Scientist: The binder covers a mostly helical surface of a HigA family antitoxin from an uncultured Roseobacter, along with neighboring loops.

The target is: MIALANPRHPREILSVEFIDKMKLTSKSVADSVFLAEDDIESIIAGTIDFTADLALRLSAFFGTTPDFWTALQQSYDLSLVRGNDRLQAKLGRIVPTMAIDIQRSTPY

The starting design, a 70-residue minibinder, is: QSLLDLFRSSARELRELIREYERMEGRAKSPEQYRIYKRFRRILKEFLEALEEEEEEEEEEEEEEEEEEN

Here is the predicted structure of the unmutated complex.
Amino acid sequence: MIALANPRHPREILSVEFIDKMKLTSKSVADSVFLAEDDIESIIAGTIDFTADLALRLSAFFGTTPDFWTALQQSYDLSLVRGNDRLQAKLGRIVPTMAIDIQRSTPY
Amino acid sequence: QSLLDLFRSSARELRELIREYERMEGRAKSPEQYRIYKRFRRILKEFLEALEEEEEEEEEEEEEEEEEEN
Repeated sequence: MIALANPRHPREILSVEFIDKMKLTSKSVADSVFLAEDDIESIIAGTIDFTADLALRLSAFFGTTPDFWTALQQSYDLSLVRGNDRLQAKLGRIVPTMAIDIQRSTPY
Repeated sequence: QSLLDLFRSSARELRELIREYERMEGRAKSPEQYRIYKRFRRILKEFLEALEEEEEEEEEEEEEEEEEEN
């Protein structure tokens, strides 16, 4: 449960460090990158993830490299895994597909 | 162990990206462009430091386990 240095979610980077700091709006960004305003709002609200498509559009508009956004997303996702003891316990209980196939698909 | 490998791989990728932004800063054509690239690099460094802290904690746990088994 110790997440001493959780990075900010990339949606927070987009909203705080880019949109707000440059005094833009979700609509103006969406128009500039040929997305619907709702798409930008959904990303900021955290209901959809950063995709390669989004990373390319944002990089072209804001002047980052494309991997800026995907690297932030990957780093954030990894930071959540270490503190997730429930996930680690469940991983030990996943049966590899070859073991399942051997046990269940050998009628003869 | 595979989690430590993932942290190391992601951290290596971030370090390479940070170096790329350092080069972009050195080629910046205006003070504004320099400040923007520097800001992007600082954001990347924030994420790298978090991964490095996770990596360090994982290594310490492995070291402690080895000492306790003696």

How do they meet?

Colleague: Every structure and binding effect here is computed, and no binder has been made or tested. The binder's first helix runs along target T65, D67 and L78. Its second covers a hydrophobic patch of I13, F18, F68 and L72, then brings glutamates up to target R82. Each round changes the parent, the best design so far.

Scientist: Take E57R first. Binder E57 forms a salt bridge with target R82.

Colleague: That is predicted to be tolerated, and the parent stays. R57 rests against R82 despite their matching charges. Perhaps the neighboring glutamates compensate.

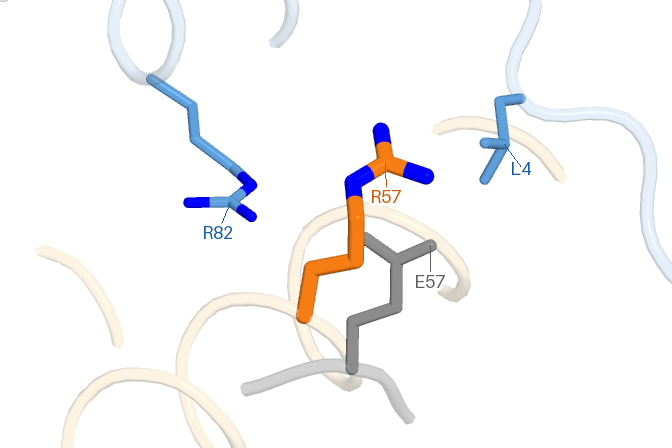
E57R beside target L4 and R82, with the old side chain gray, the new one orange and target residues blue. These views use one predicted model apiece and draw its polar contacts as dashes; only those that persist from model to model count as bonds in the text.

Scientist: What about F40Q+E54L? Binder F40 sits against target F18, T64 and F68, and E54 pairs with R82.

Colleague: The variant is a far poorer predicted binder. Q40 keeps the same neighbors, and L54 touches target S79 and R82. A polar amide may sit badly among aromatic rings, though this round can't separate the changes.

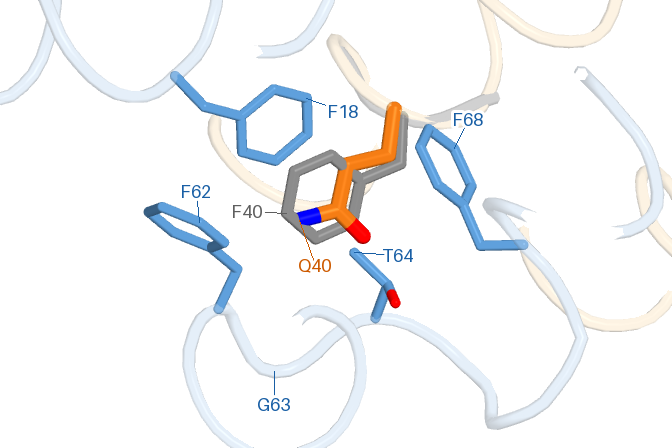
F40Q with target F18, T64 and F68.

Scientist: And S10Q+E58Q? Binder S10 only grazes target Q74, S75 and L78, while E58 is salt-bridged to R82.

Colleague: The pair is computed to be favorable and becomes the parent. Q10 lies against those same residues and hydrogen-bonds to S75, while Q58 still touches R82. Glutamine's longer reach plausibly fills a gap serine leaves, but neither change is isolated.

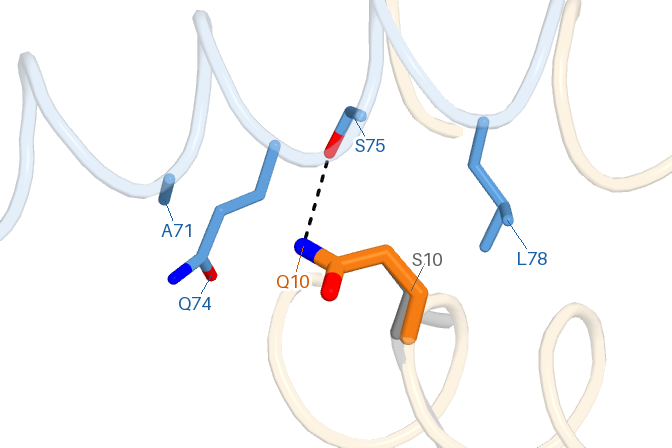
S10Q with target A71, Q74, S75 and L78.

Scientist: How does E13L+M24L+E54L fare? Binder E13 brushes target Q74, M24 rests on T65, and E54 pairs with R82.

Colleague: Predicted binding is about level, so the parent stands. L13 and L24 only skim target A71 and T65, while L54 meets S79 and R82. Small losses and gains may cancel.

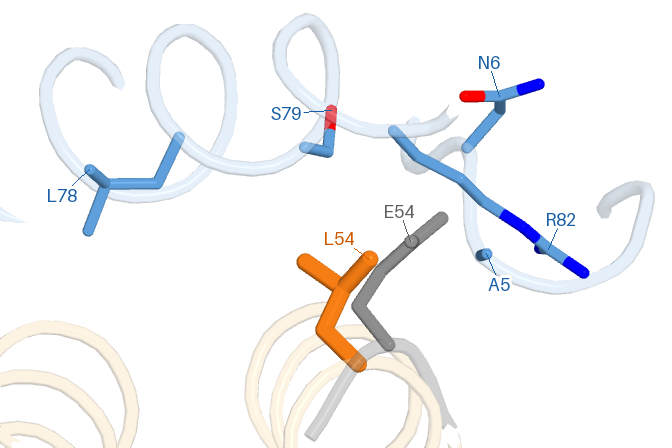
E54L with target L78, S79 and R82.

Scientist: Now L3F+E61H. Binder L3 touches target V81 and R82, and E61 has a salt bridge to R82.

Colleague: Together they are predicted to be damaging. F3 leaves R82 for target V81, Q88 and L91, H61 finds no lasting partner, and binder Q58 also loses R82. The thinner contact around that arginine may be the cost.

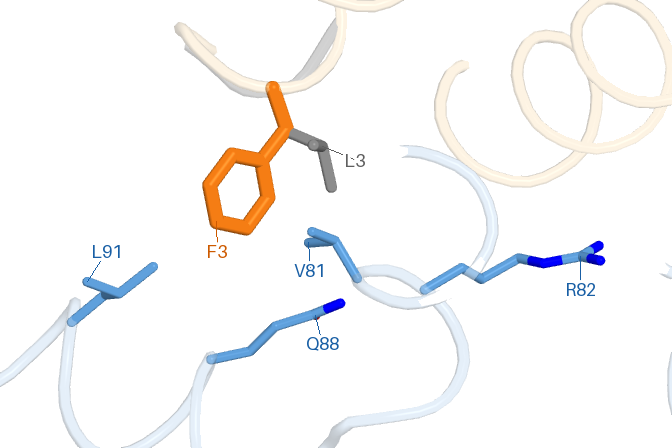
L3F with target V81, R82, Q88 and L91.

Scientist: What of L3F+Y21W+F47K? Binder L3 again touches target V81 and R82. Y21 hydrogen-bonds to T65 and leans on F68, and F47 covers P7, I13 and L72.

Colleague: This is computed to be strongly unfavorable. The binder can't be placed reliably, so new contacts are unknown. Tryptophan lacks tyrosine's hydroxyl, and lysine would bring charge onto a hydrophobic surface; either might contribute.

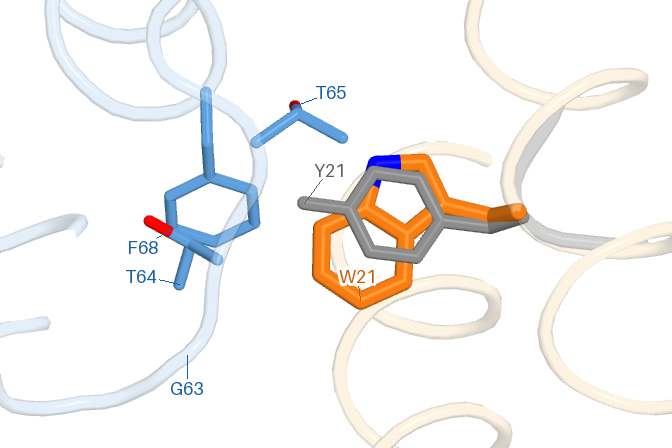
Y21W laid onto the parent's pose, near target T64, T65 and F68.

Scientist: Consider I43D+E54D+E57Y. Binder I43 nestles among target I13, E17, F68 and L72, while E54 and E57 pair with R82.

Colleague: It is a much poorer predicted binder, with no trustworthy placement. My suspicion falls on aspartate at 43, which would bury a negative charge beside target E17, but the other changes may share the blame.

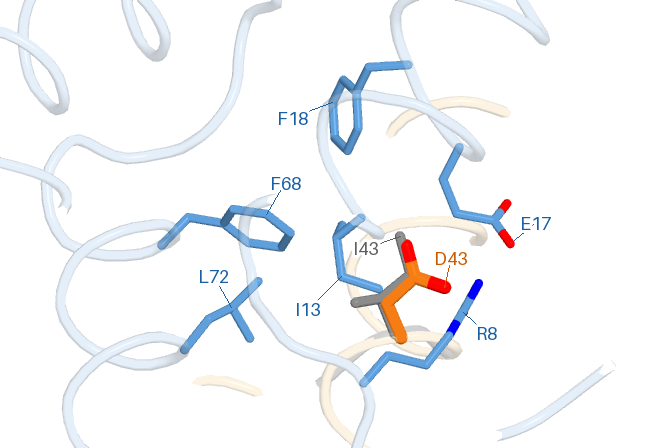
I43D laid onto the parent's pose, among target I13, E17, F68 and L72.

Scientist: And F47Q alone? The binder's ring covers target P7, I13 and L72.

Colleague: That change is predicted to be advantageous and is carried forward. Q47 stays against P7 and L72, and hydrogen-bonds to target S75 and the backbone of R8 and L72. This hydrophobic-looking spot apparently holds polar partners that an amide can satisfy and a phenyl ring cannot.

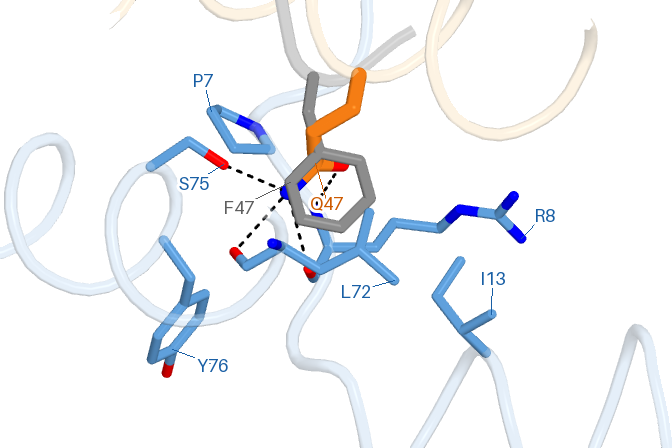
F47Q with target P7, R8, L72 and S75.

Scientist: Next is F7L+E53G+E54L. Binder F7 lies on target L78 and R82, E53 has no stable contact, and E54 now hydrogen-bonds to S79.

Colleague: The set is predicted to be tolerated, leaving the parent in place. L7 keeps L78 but loses R82, G53 stays unengaged, and L54 touches target P7, S79 and R82. That nonpolar contact may offset the lost hydrogen bond.

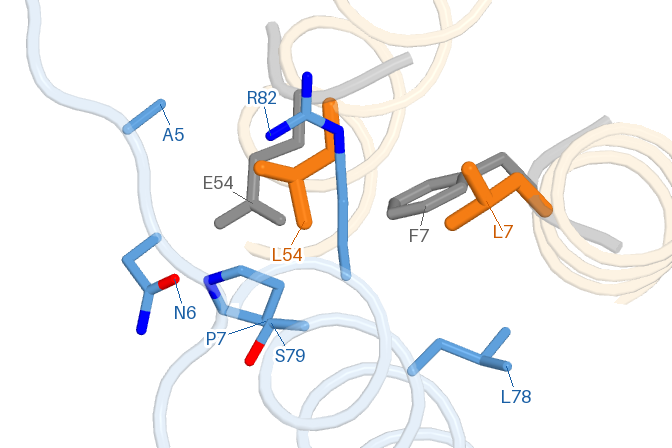
E54L and F7L with target P7, L78, S79 and R82.

Scientist: What does F40L do? Binder F40 still meets target F18, T64 and F68.

Colleague: It is predicted to be severely damaging. L40 keeps those neighbors, while binder Y21 loses some contact with T65 and hydrogen bonds to S79 and R82 disappear. The contacts don't fully explain so large a drop, but being hydrophobic is evidently not enough here.

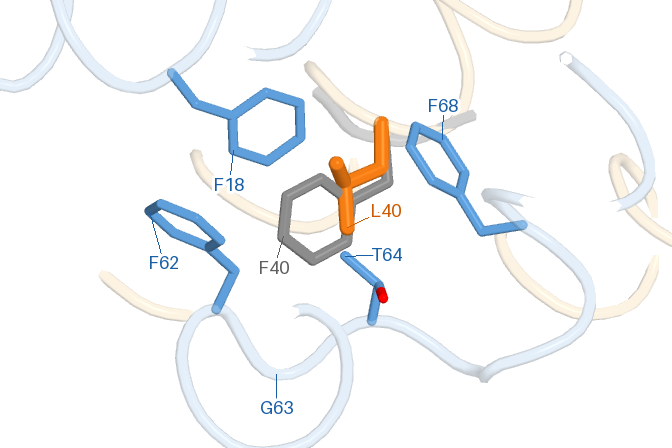
F40L with target F18, T64 and F68.

Scientist: Then L3P+A50I+E61T? Binder L3 touches target R82, A50 sits against N6 and P7, and E61 pairs with R82.

Colleague: The result is a far poorer predicted binder. P3 only brushes target Q88, T61 has no steady partner, and I50 adds A5 to its neighbors. Isoleucine may crowd the loop, proline may disturb the helix, and a salt bridge is gone; their shares are unclear.

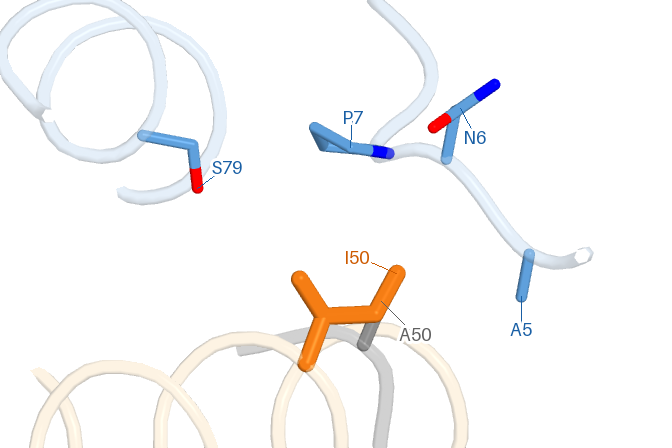
A50I with target A5, N6 and P7.

Scientist: How about S9G+E54L? Binder S9 makes no lasting contact, and E54 hydrogen-bonds to target S79.

Colleague: The pair is computed to be neutral and isn't kept. G9 is also unengaged, so probably little is at stake there, and L54 again meets target P7, S79 and R82.

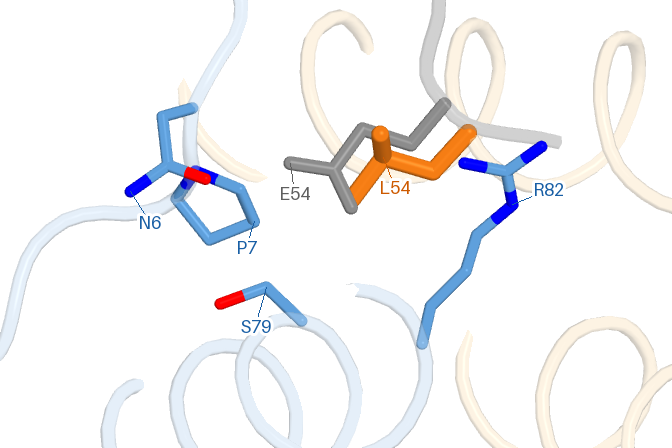
E54L with target N6, P7, S79 and R82.

Scientist: And E54L by itself, replacing that glutamate on target S79?

Colleague: It is predicted to be tolerated, with no change of parent. Leucine makes the same contacts, though binder E46 loses its salt bridge to target R8. Polar and nonpolar contacts seem interchangeable at 54, which points toward F40Q as the trouble in the earlier pairing, albeit on another parent.

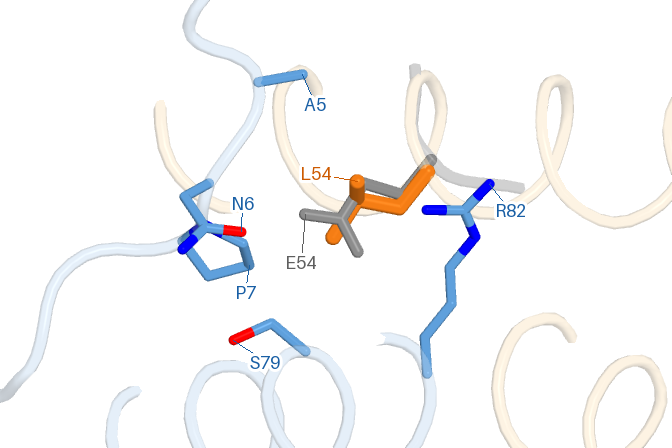
E54L alone, near target P7, S79 and R82.

Scientist: What happens with E13T+F40A+L51V? Binder E13 skims target Q74, F40 sits against F18, T64 and F68, and L51 touches S75.

Colleague: This is a better predicted binder and the new parent. T13 is unengaged, A40 touches only F68, and V51 keeps S75. Elsewhere, binder I36 reaches target M22, R42 pairs with E17, and I43 regains L72. Alanine may let the helix settle differently, whereas glutamine and leucine neither fill the ring's space nor vacate it. Still, no single change can take the credit.

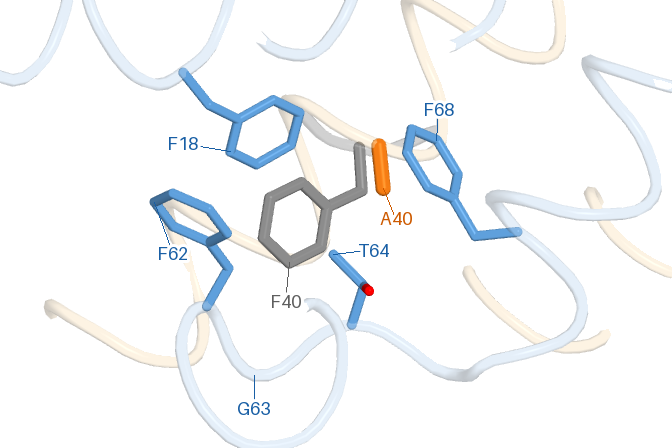
F40A with target F18, T64 and F68.

Scientist: And F7N? Binder F7 rests on target L78 and R82.

Colleague: That is computed to be unfavorable. N7 hydrogen-bonds to R82 but leaves L78, and binder Q10 loses its hydrogen bonds to target A71 and S75. Hydrophobic contact with L78 probably helps seat this helix.

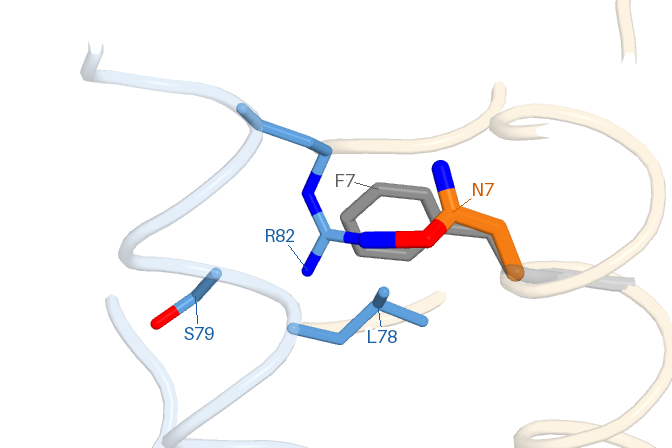
F7N with target L78, S79 and R82.

Scientist: What about F7L+E54L? Binder F7 covers target L78 and R82, while E54 hydrogen-bonds to S79 and pairs with R82.

Colleague: Predicted binding is essentially unchanged, and the parent stays. L7 holds L78 without R82, and L54 touches target P7, S79 and R82. Unlike asparagine, leucine preserves the L78 contact, which likely matters more at position 7.

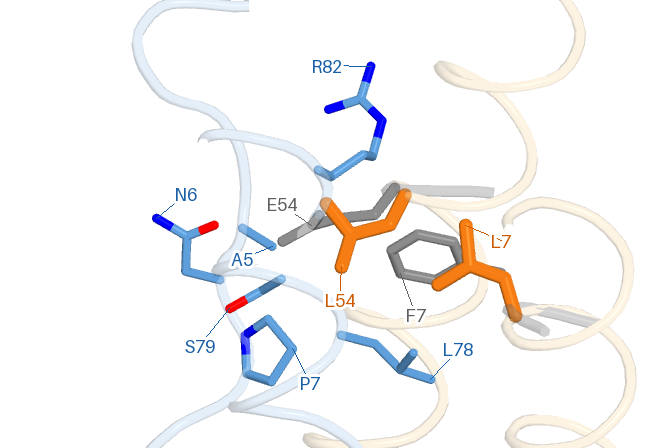
E54L and F7L with target P7, L78, S79 and R82.

Scientist: Which design comes out best?

Colleague: The one carrying S10Q+E13T+F40A+F47Q+L51V+E58Q. It is a far better predicted binder than the start, with a confidently modelled interface.

Its sequence is: QSLLDLFRSQARTLRELIREYERMEGRAKSPEQYRIYKRARRILKEQLEAVEEEEEEQEEEEEEEEEEEN

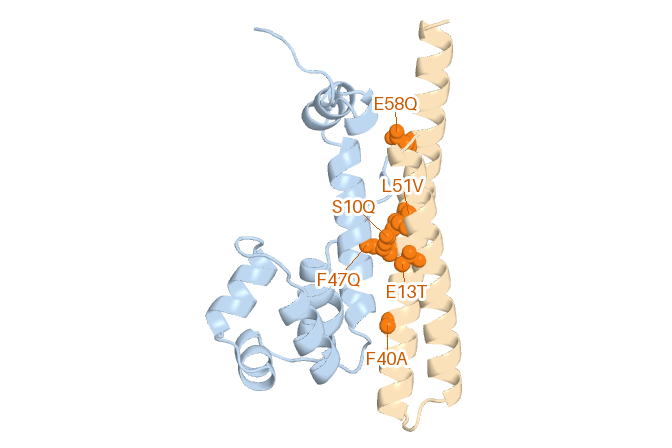
The whole final complex, with the target pale blue, the binder pale orange and side chains that differ from the start as orange spheres.

Scientist: So what does this target want from a binder?

Colleague: The predictions favor hydrophobic contact combined with well-placed amides. Glutamine at binder 47 reaches the target backbone at R8 and L72, and is the only gain traced to a single change. Glutamine at 10, introduced with Q58, bonds to target A71 and S75. Position 7 suits phenylalanine or leucine against L78. The best design also keeps I43 and L44 on target F68, Y21 bonded to T65, a small A50 against P7, and E61 paired with R82, though none is varied alone.

Position 40 works with phenylalanine, or with alanine alongside T13 and V51, while 54 accepts leucine and 57 arginine. The predictions argue against leucine at 40, probably glutamine there too, and asparagine at 7. More tentatively, they discourage charge at 43 or 47, extra bulk at 50, and replacing L3 and E61 together.